Substitutions in a minibinder against a thioesterase domain-containing protein

The target is a thioesterase domain-containing protein from an Alphaproteobacteria bacterium.

Target sequence: MRTGKGRRQVMPEEKKKRGMPDGMTRLQLMQDKRSNVQSMTDLMDVELDAFDRGWARLLCYPGEKHRNPSFNVHGGYGATVLDGVMGWALISTLAEEEVFTTVDLNIKYLRAMKADGTVYVAHGKVIDTQGRTVITDGTIVDPDGRICVYGTATCRIVRPRS

Starting binder: MSEGERELERALERLRELAAASSSAAIRESASSGRAEIDDRELRVTYRSKEIARAFVRVAARWIETEAYGRYRLFVAPSGGLYTVIVRRAG

This is the structural model for those sequences.
């Protein structure tokens, strides 16, 4: 291979400029742990379990590092998990190069979560999209199907070419 | 053997069947690598690997949601370098 002198020789367009793949691909890479993700979700001990266009599901393993001083799971855990799963639901609908920002996050705490080994499930879904504005909601449920935390978020889609 | 134990034996059999049929290698391994203990209230499956234990949790959570709704609670108890998945009867 000729290098160092003359121009760099790359065979035709093999080295495509990296960009953000479409949202379903991004979620698959996250689930396969093939994206470079050092993130809040690692700290919250959650696992992307299932997704499709418009929704996502996480398994949640709150433990001692997520508790408040009284052994209950800190309210911030639930808020962070819901922000994440609603954001992942939105990501599933994004085209290449699209990203988003969260405009607001609203949380209702309905039942205490315990850091006692109980496994929780978080669900997030896109409710509606108007132009670049997206409304999402989500729940964290215990194994009995009871809702522990409910949330909503407003997000704004960002398209780099416009 | 009590009826509760028989129910949980059937649950274990079903969970292992679902795990063995998965396209995920970690989930398939969870079907055969855990040591199971059953009493009349709960099934406990103990693994040496956190990854494999959590693979079994994925099967159990999906099974509860789809086939056994409202009947079980699900826990993971790490202790002494081992990881026990617990499927406990609700109520």
């Amino acid at each position: 291979m000729r290098t160092g002198k003359g121009r760099r020789q790359v065979m035709p367009e093999e080295k495509k400029k990296r960009g953000m793949p479409d949202g379903m691909t991004r979620l698959q890479l996250m689930q396969d742990k093939r994206s470079n993700v050092q993130s809040m979700t690692d700290l919250m001990d959650v696992e992307l379990d299932a997704f499709d266009r418009g929704w996502a599901r996480l398994l949640c393993y709150p433990g001692e590092k997520h508790r408040n001083p009284s052994f209950n799971v800190h309210g911030g855990y639930g808020a962070t998990v819901l922000d994440g799963v609603m954001g992942w639901a939105l990501i599933s609908t994004l085209a290449e190069e699209e990203v988003f920002t969260t405009v607001d996050l609203n949380i209702k705490y309905l039942r205490a979560m315990k850091a006692d080994g109980t496994v929780y499930v978080a669900h997030g879904k896109v409710i509606d999209t108007q132009g670049r504005t997206v409304i999402t909601d989500g729940t964290i449920v215990d194994p009995d199907g009871r809702i522990c935390v409910y949330g909503t978020a407003t997000c704004r889609i960002v398209r780099p070419r416009s | 053997m009590s009826e509760g134990e028989r129910e949980l034996e059937r649950a274990l059999e079903r969970l292992r069947e679902l795990a063995a049929a998965s396209s995920s290698a970690a989930i398939r391994e969870s079907a055969s690598s855990g040591r199971a203990e059953i009493d009349d209230r709960e099934l406990r499956v103990t693994y040496r690997s956190k990854e494999i234990a959590r693979a079994f949790v994925r099967v159990a959570a999906r099974w509860i949601e789809t086939e056994a709704y409202g009947r079980y609670r699900l826990f993971v108890a790490p202790s002494g370098g081992l990881y026990t998945v617990i499927v406990r009867r609700a109520g």

None of these binders has been made or assayed, so all structures and binding effects are predictions.

1. One would expect the variant with E to D at position 51 to bind about as tightly as the starting design. Binder E51, on helix 3, has no steady target contact, while the shorter D51 forms a salt bridge with target K33. The new pair brings no evident gain, and the starting sequence remains the working design.

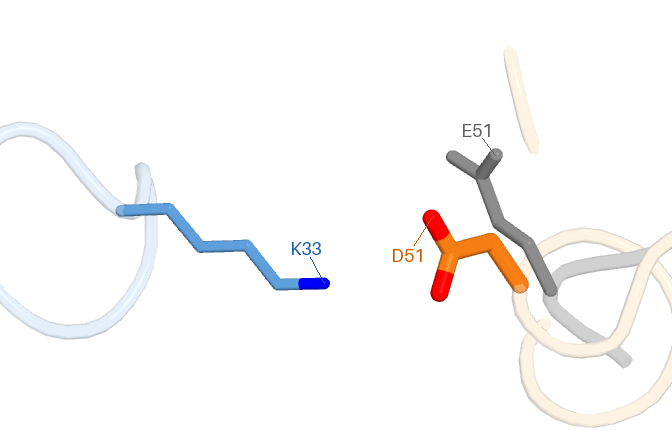
E to D at position 51 beside target K33, with the old side chain gray, the new one orange and the target blue. Here and below, any dashes link polar atoms that lie close in one sampled model; the text counts only contacts that most of the models share.

2. The variant with E to R at position 65 is predicted to bind about as well as the working design. Binder E65, on helix 3, forms a salt bridge with target R57. R65 puts a like charge there instead, while binder R62 no longer sits near that arginine. Relief of one repulsion may partly offset the other. E65 stays.

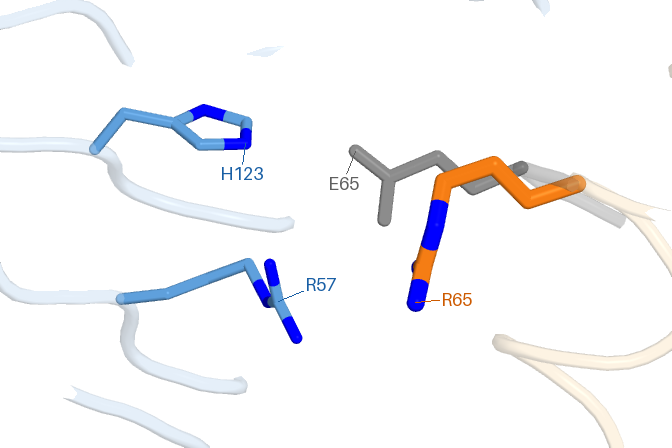
E to R at position 65, with target R57 and H123.

3. The binder is changed from V to A at position 57, and the predicted result is weaker binding. Binder V57, on helix 3, rests against target Y61 and V119. With alanine, the binder cannot be placed reliably on the target, probably because a methyl group is too small to cover this hydrophobic patch. V57 stays.

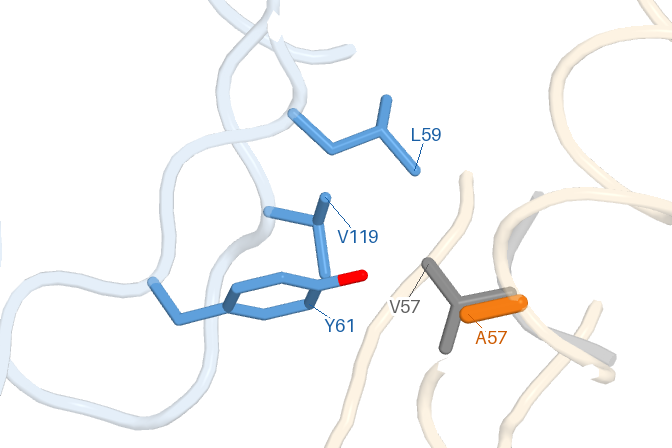
V to A at position 57, with target L59, Y61 and V119.

4. With A to E at position 90, the modelled complex is less tight than that of the working design. Binder A90, in the C-terminal loop, only grazes target D144. The variant has no dependable binding position, but repulsion between glutamate and that aspartate is a plausible cause. The substitution is dropped.

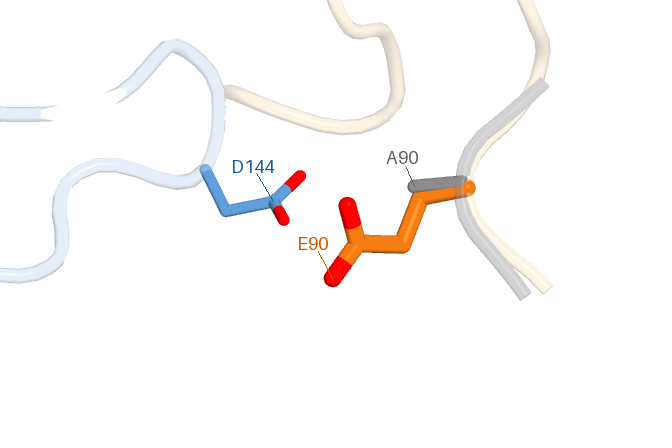
A to E at position 90 near target D144, with the variant laid onto the earlier design's pose.

5. One would expect V to N at position 76 to leave binding about as tight as in the working design. On binder strand 3, both residues lie against target Y61 and make a backbone hydrogen bond with target G117. That bond needs no particular side chain, which may explain the tolerance. V76 stays.

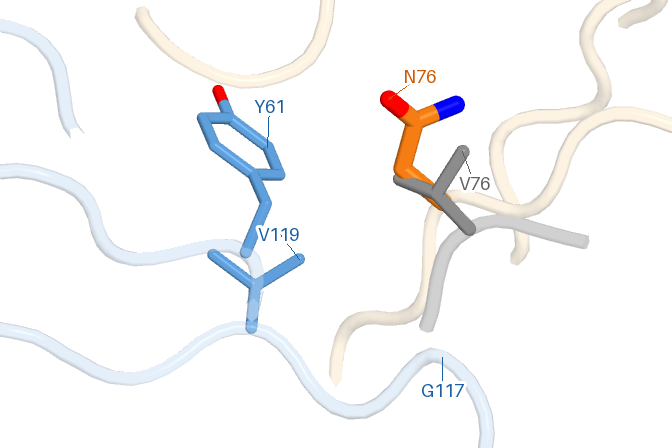
V to N at position 76, with target Y61, G117 and V119.

6. The variant with Y to Q at position 69 should, by prediction, bind more tightly than the working design. Binder Y69, in a loop, leans on target G145, whereas Q69 has no lasting contact with the target. The contacts do not explain the gain. Q69 enters the working design.

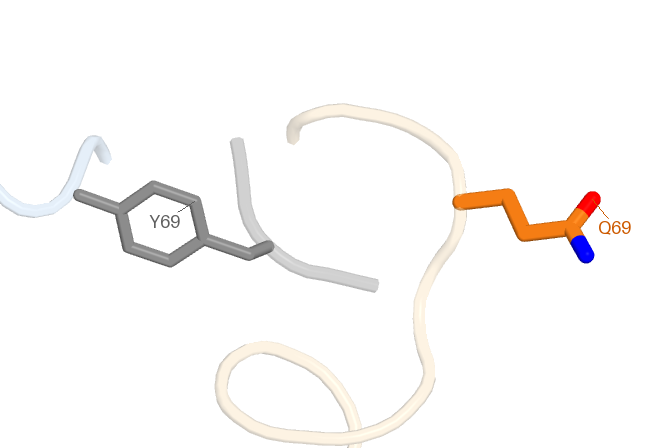
Y to Q at position 69, with the old binder laid onto the new pose.

7. The binder is changed from E to S at position 65, and predicted binding is impaired. Serine cannot form the salt bridge with target R57, and the binder's placement becomes uncertain. Since arginine is tolerated here, side-chain length may matter more than charge, although that variant still has binder Y69. E65 stays.

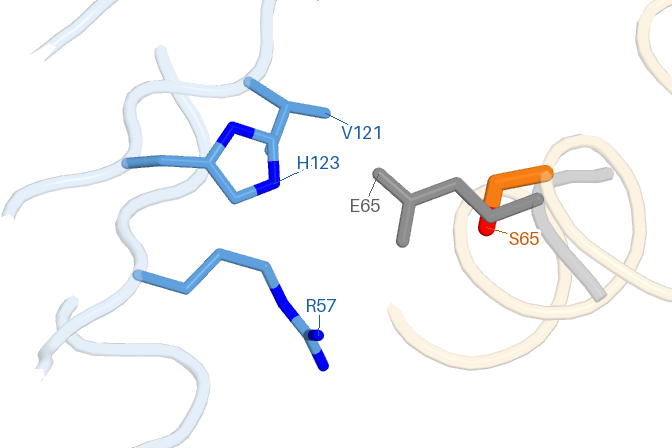
E to S at position 65, with target R57, V121 and H123.

8. With A to N at position 90, the complex is predicted to be less tight than that of the working design. Alanine's glancing contact with target D144 gives way to a poorly defined complex. Asparagine is neutral, so charge repulsion alone cannot account for both losses at this position. The substitution is dropped.

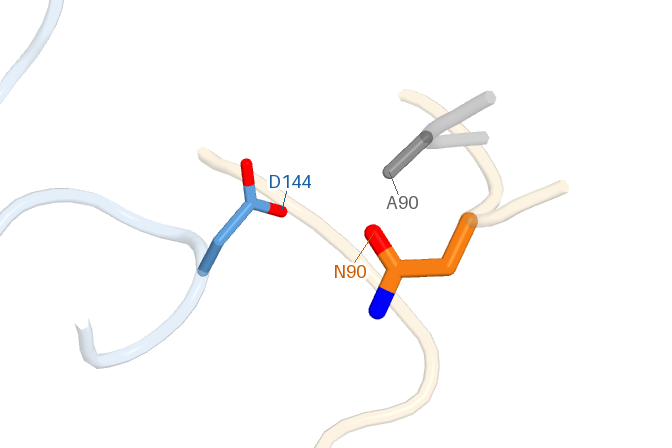
A to N at position 90, with target D144.

9. One would expect the variant with R to I at position 58 to bind far more weakly than the working design. Binder R58, on helix 3, forms a salt bridge with target D49, hydrogen bonds to its backbone and lies against target L59. Isoleucine can supply neither polar interaction, which is probably why no convincing bound arrangement emerges. R58 stays.

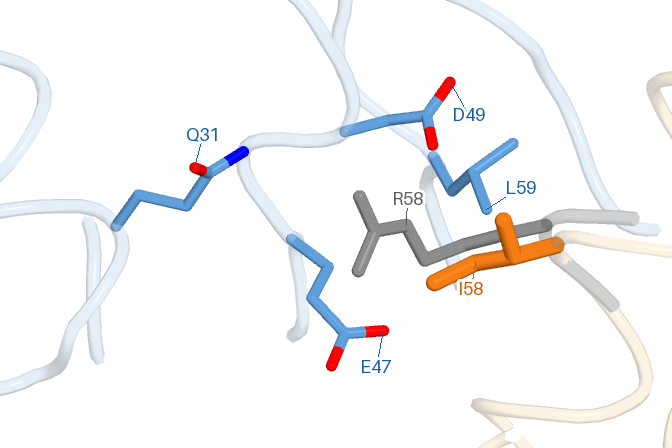
R to I at position 58, with target Q31, E47, D49 and L59.

10. The variant with V to G at position 57 is predicted to bind far less tightly than the working design. Glycine has no side chain to replace valine's packing against target Y61 and V119, and the binder has no settled position. The loss exceeds that with alanine, consistent with a need for hydrophobic bulk; glycine may also loosen helix 3. V57 stays.

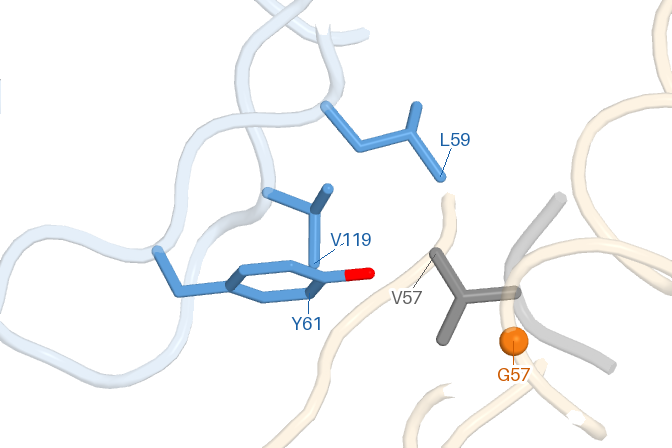
V to G at position 57, with target L59, Y61 and V119.

11. The binder is changed from L to Y at position 74, and a large loss of predicted binding follows. Binder L74, on strand 3, pairs its backbone with that of target V119 and packs against the same residue. The variant cannot be placed with confidence, perhaps because the bulky ring crowds this strand pairing. L74 stays.

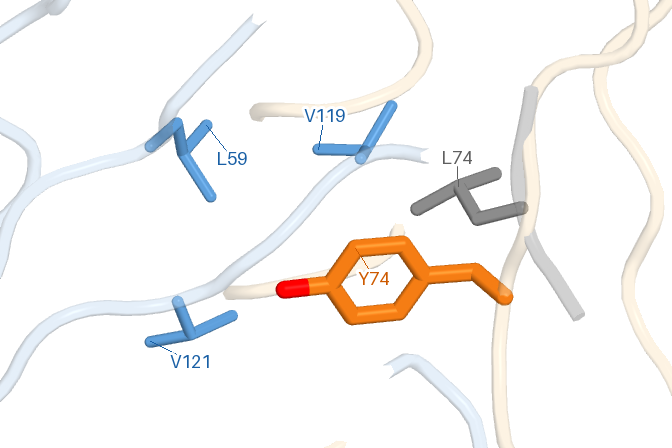
L to Y at position 74, with target L59, V119 and V121.

12. With L to V at position 74, the modelled complex is weaker than that of the working design, though the loss is smaller than with tyrosine. It is unclear whether the hydrogen bond and packing with target V119 survive, as the bound geometry is uncertain. Valine is shorter and branches nearer the backbone, so the two variants suggest a site suited to leucine's size and shape. L74 stays.

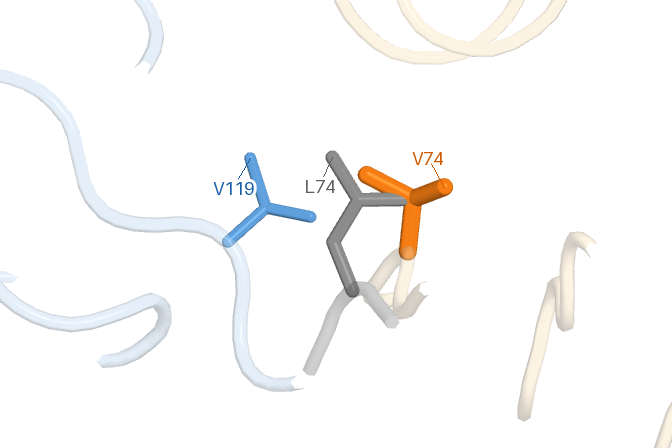
L to V at position 74, with target V119.

13. One would expect the variant with A to K at position 90 to bind more tightly than the working design. Where alanine only brushes target D144, lysine forms a salt bridge with it and a hydrogen bond to the backbone of target P143. Its reach and positive charge, which glutamate and asparagine lack, appear to suit this acidic loop. K90 is carried forward.

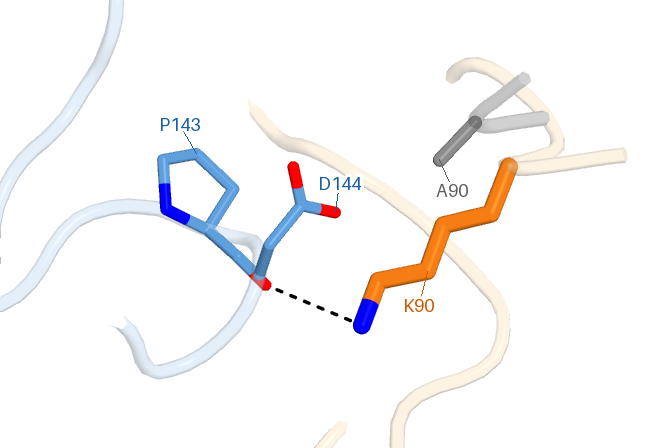
A to K at position 90, with target P143 and D144.

14. The variant with G to R at position 70 is predicted to bind far more tightly than the working design. Binder G70, in a loop, makes no steady target contact. R70 hydrogen bonds to the backbone of target P143 and lies along target D144 and G145. Binder K90 loses its own hydrogen bond to P143 but keeps its salt bridge, so the gain probably comes from fuller coverage of this target loop. R70 is carried forward.

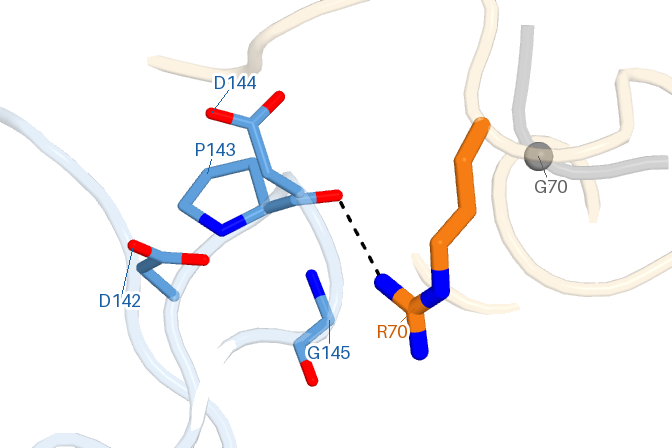
G to R at position 70, with target D142, P143, D144 and G145.

15. The binder is changed from F to L at position 75, with no net effect on predicted binding. On binder strand 3, either side chain sits against target G117 and T118, suggesting that an aromatic ring is unnecessary. Binder R73 loses its packing against target P143 at no apparent overall cost. F75 stays.

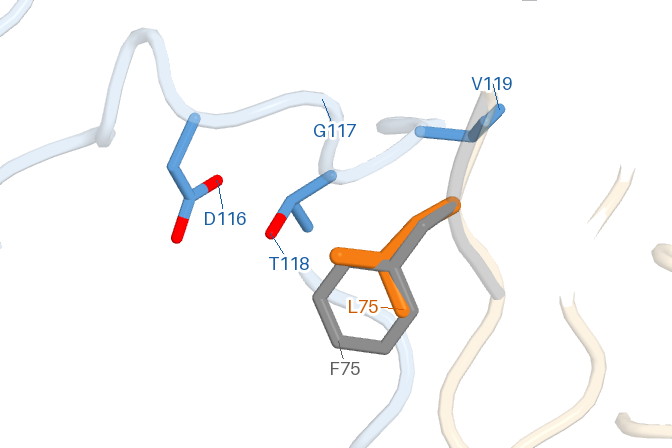
F to L at position 75, with target D116, G117, T118 and V119.

The best design overall carries Y to Q at position 69, G to R at position 70 and A to K at position 90. It is predicted to bind far more tightly than the starting design, with a confidently modelled interface.

Final binder: MSEGERELERALERLRELAAASSSAAIRESASSGRAEIDDRELRVTYRSKEIARAFVRVAARWIETEAQRRYRLFVAPSGGLYTVIVRRKG

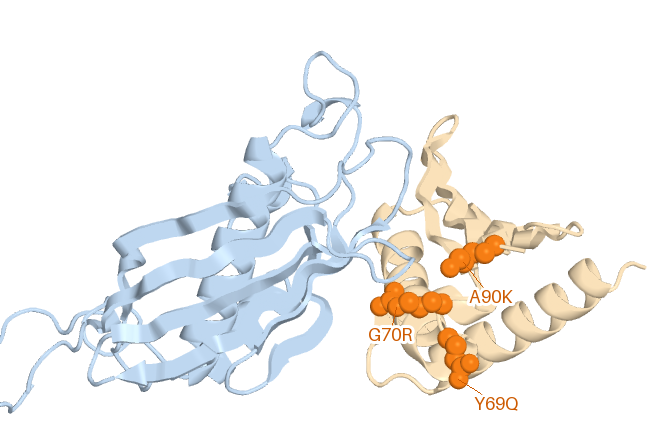
The final complex, with the target pale blue, the binder pale orange and the side chains that differ from the start as orange spheres.

The predictions favor a binder that covers target Y61 and V119 with well-fitted hydrophobic side chains: valine at binder position 57 and leucine at 74, with the backbone of strand 3 bonded to target G117 and V119. Around this core they favor long, positively charged side chains facing acidic sites: arginine at 58 for target D49, and arginine at 70 and lysine at 90 for the loop around target D144. Glutamine is preferred to tyrosine at binder position 69, for reasons that remain unclear.

Binder position 65 appears to need a long side chain, of either charge, while 51 accepts D, 75 accepts L and 76 accepts N. The predictions argue against shrinking binder residue 57, and against isoleucine at 58, serine at 65, tyrosine or valine at 74, and glutamate or asparagine at 90.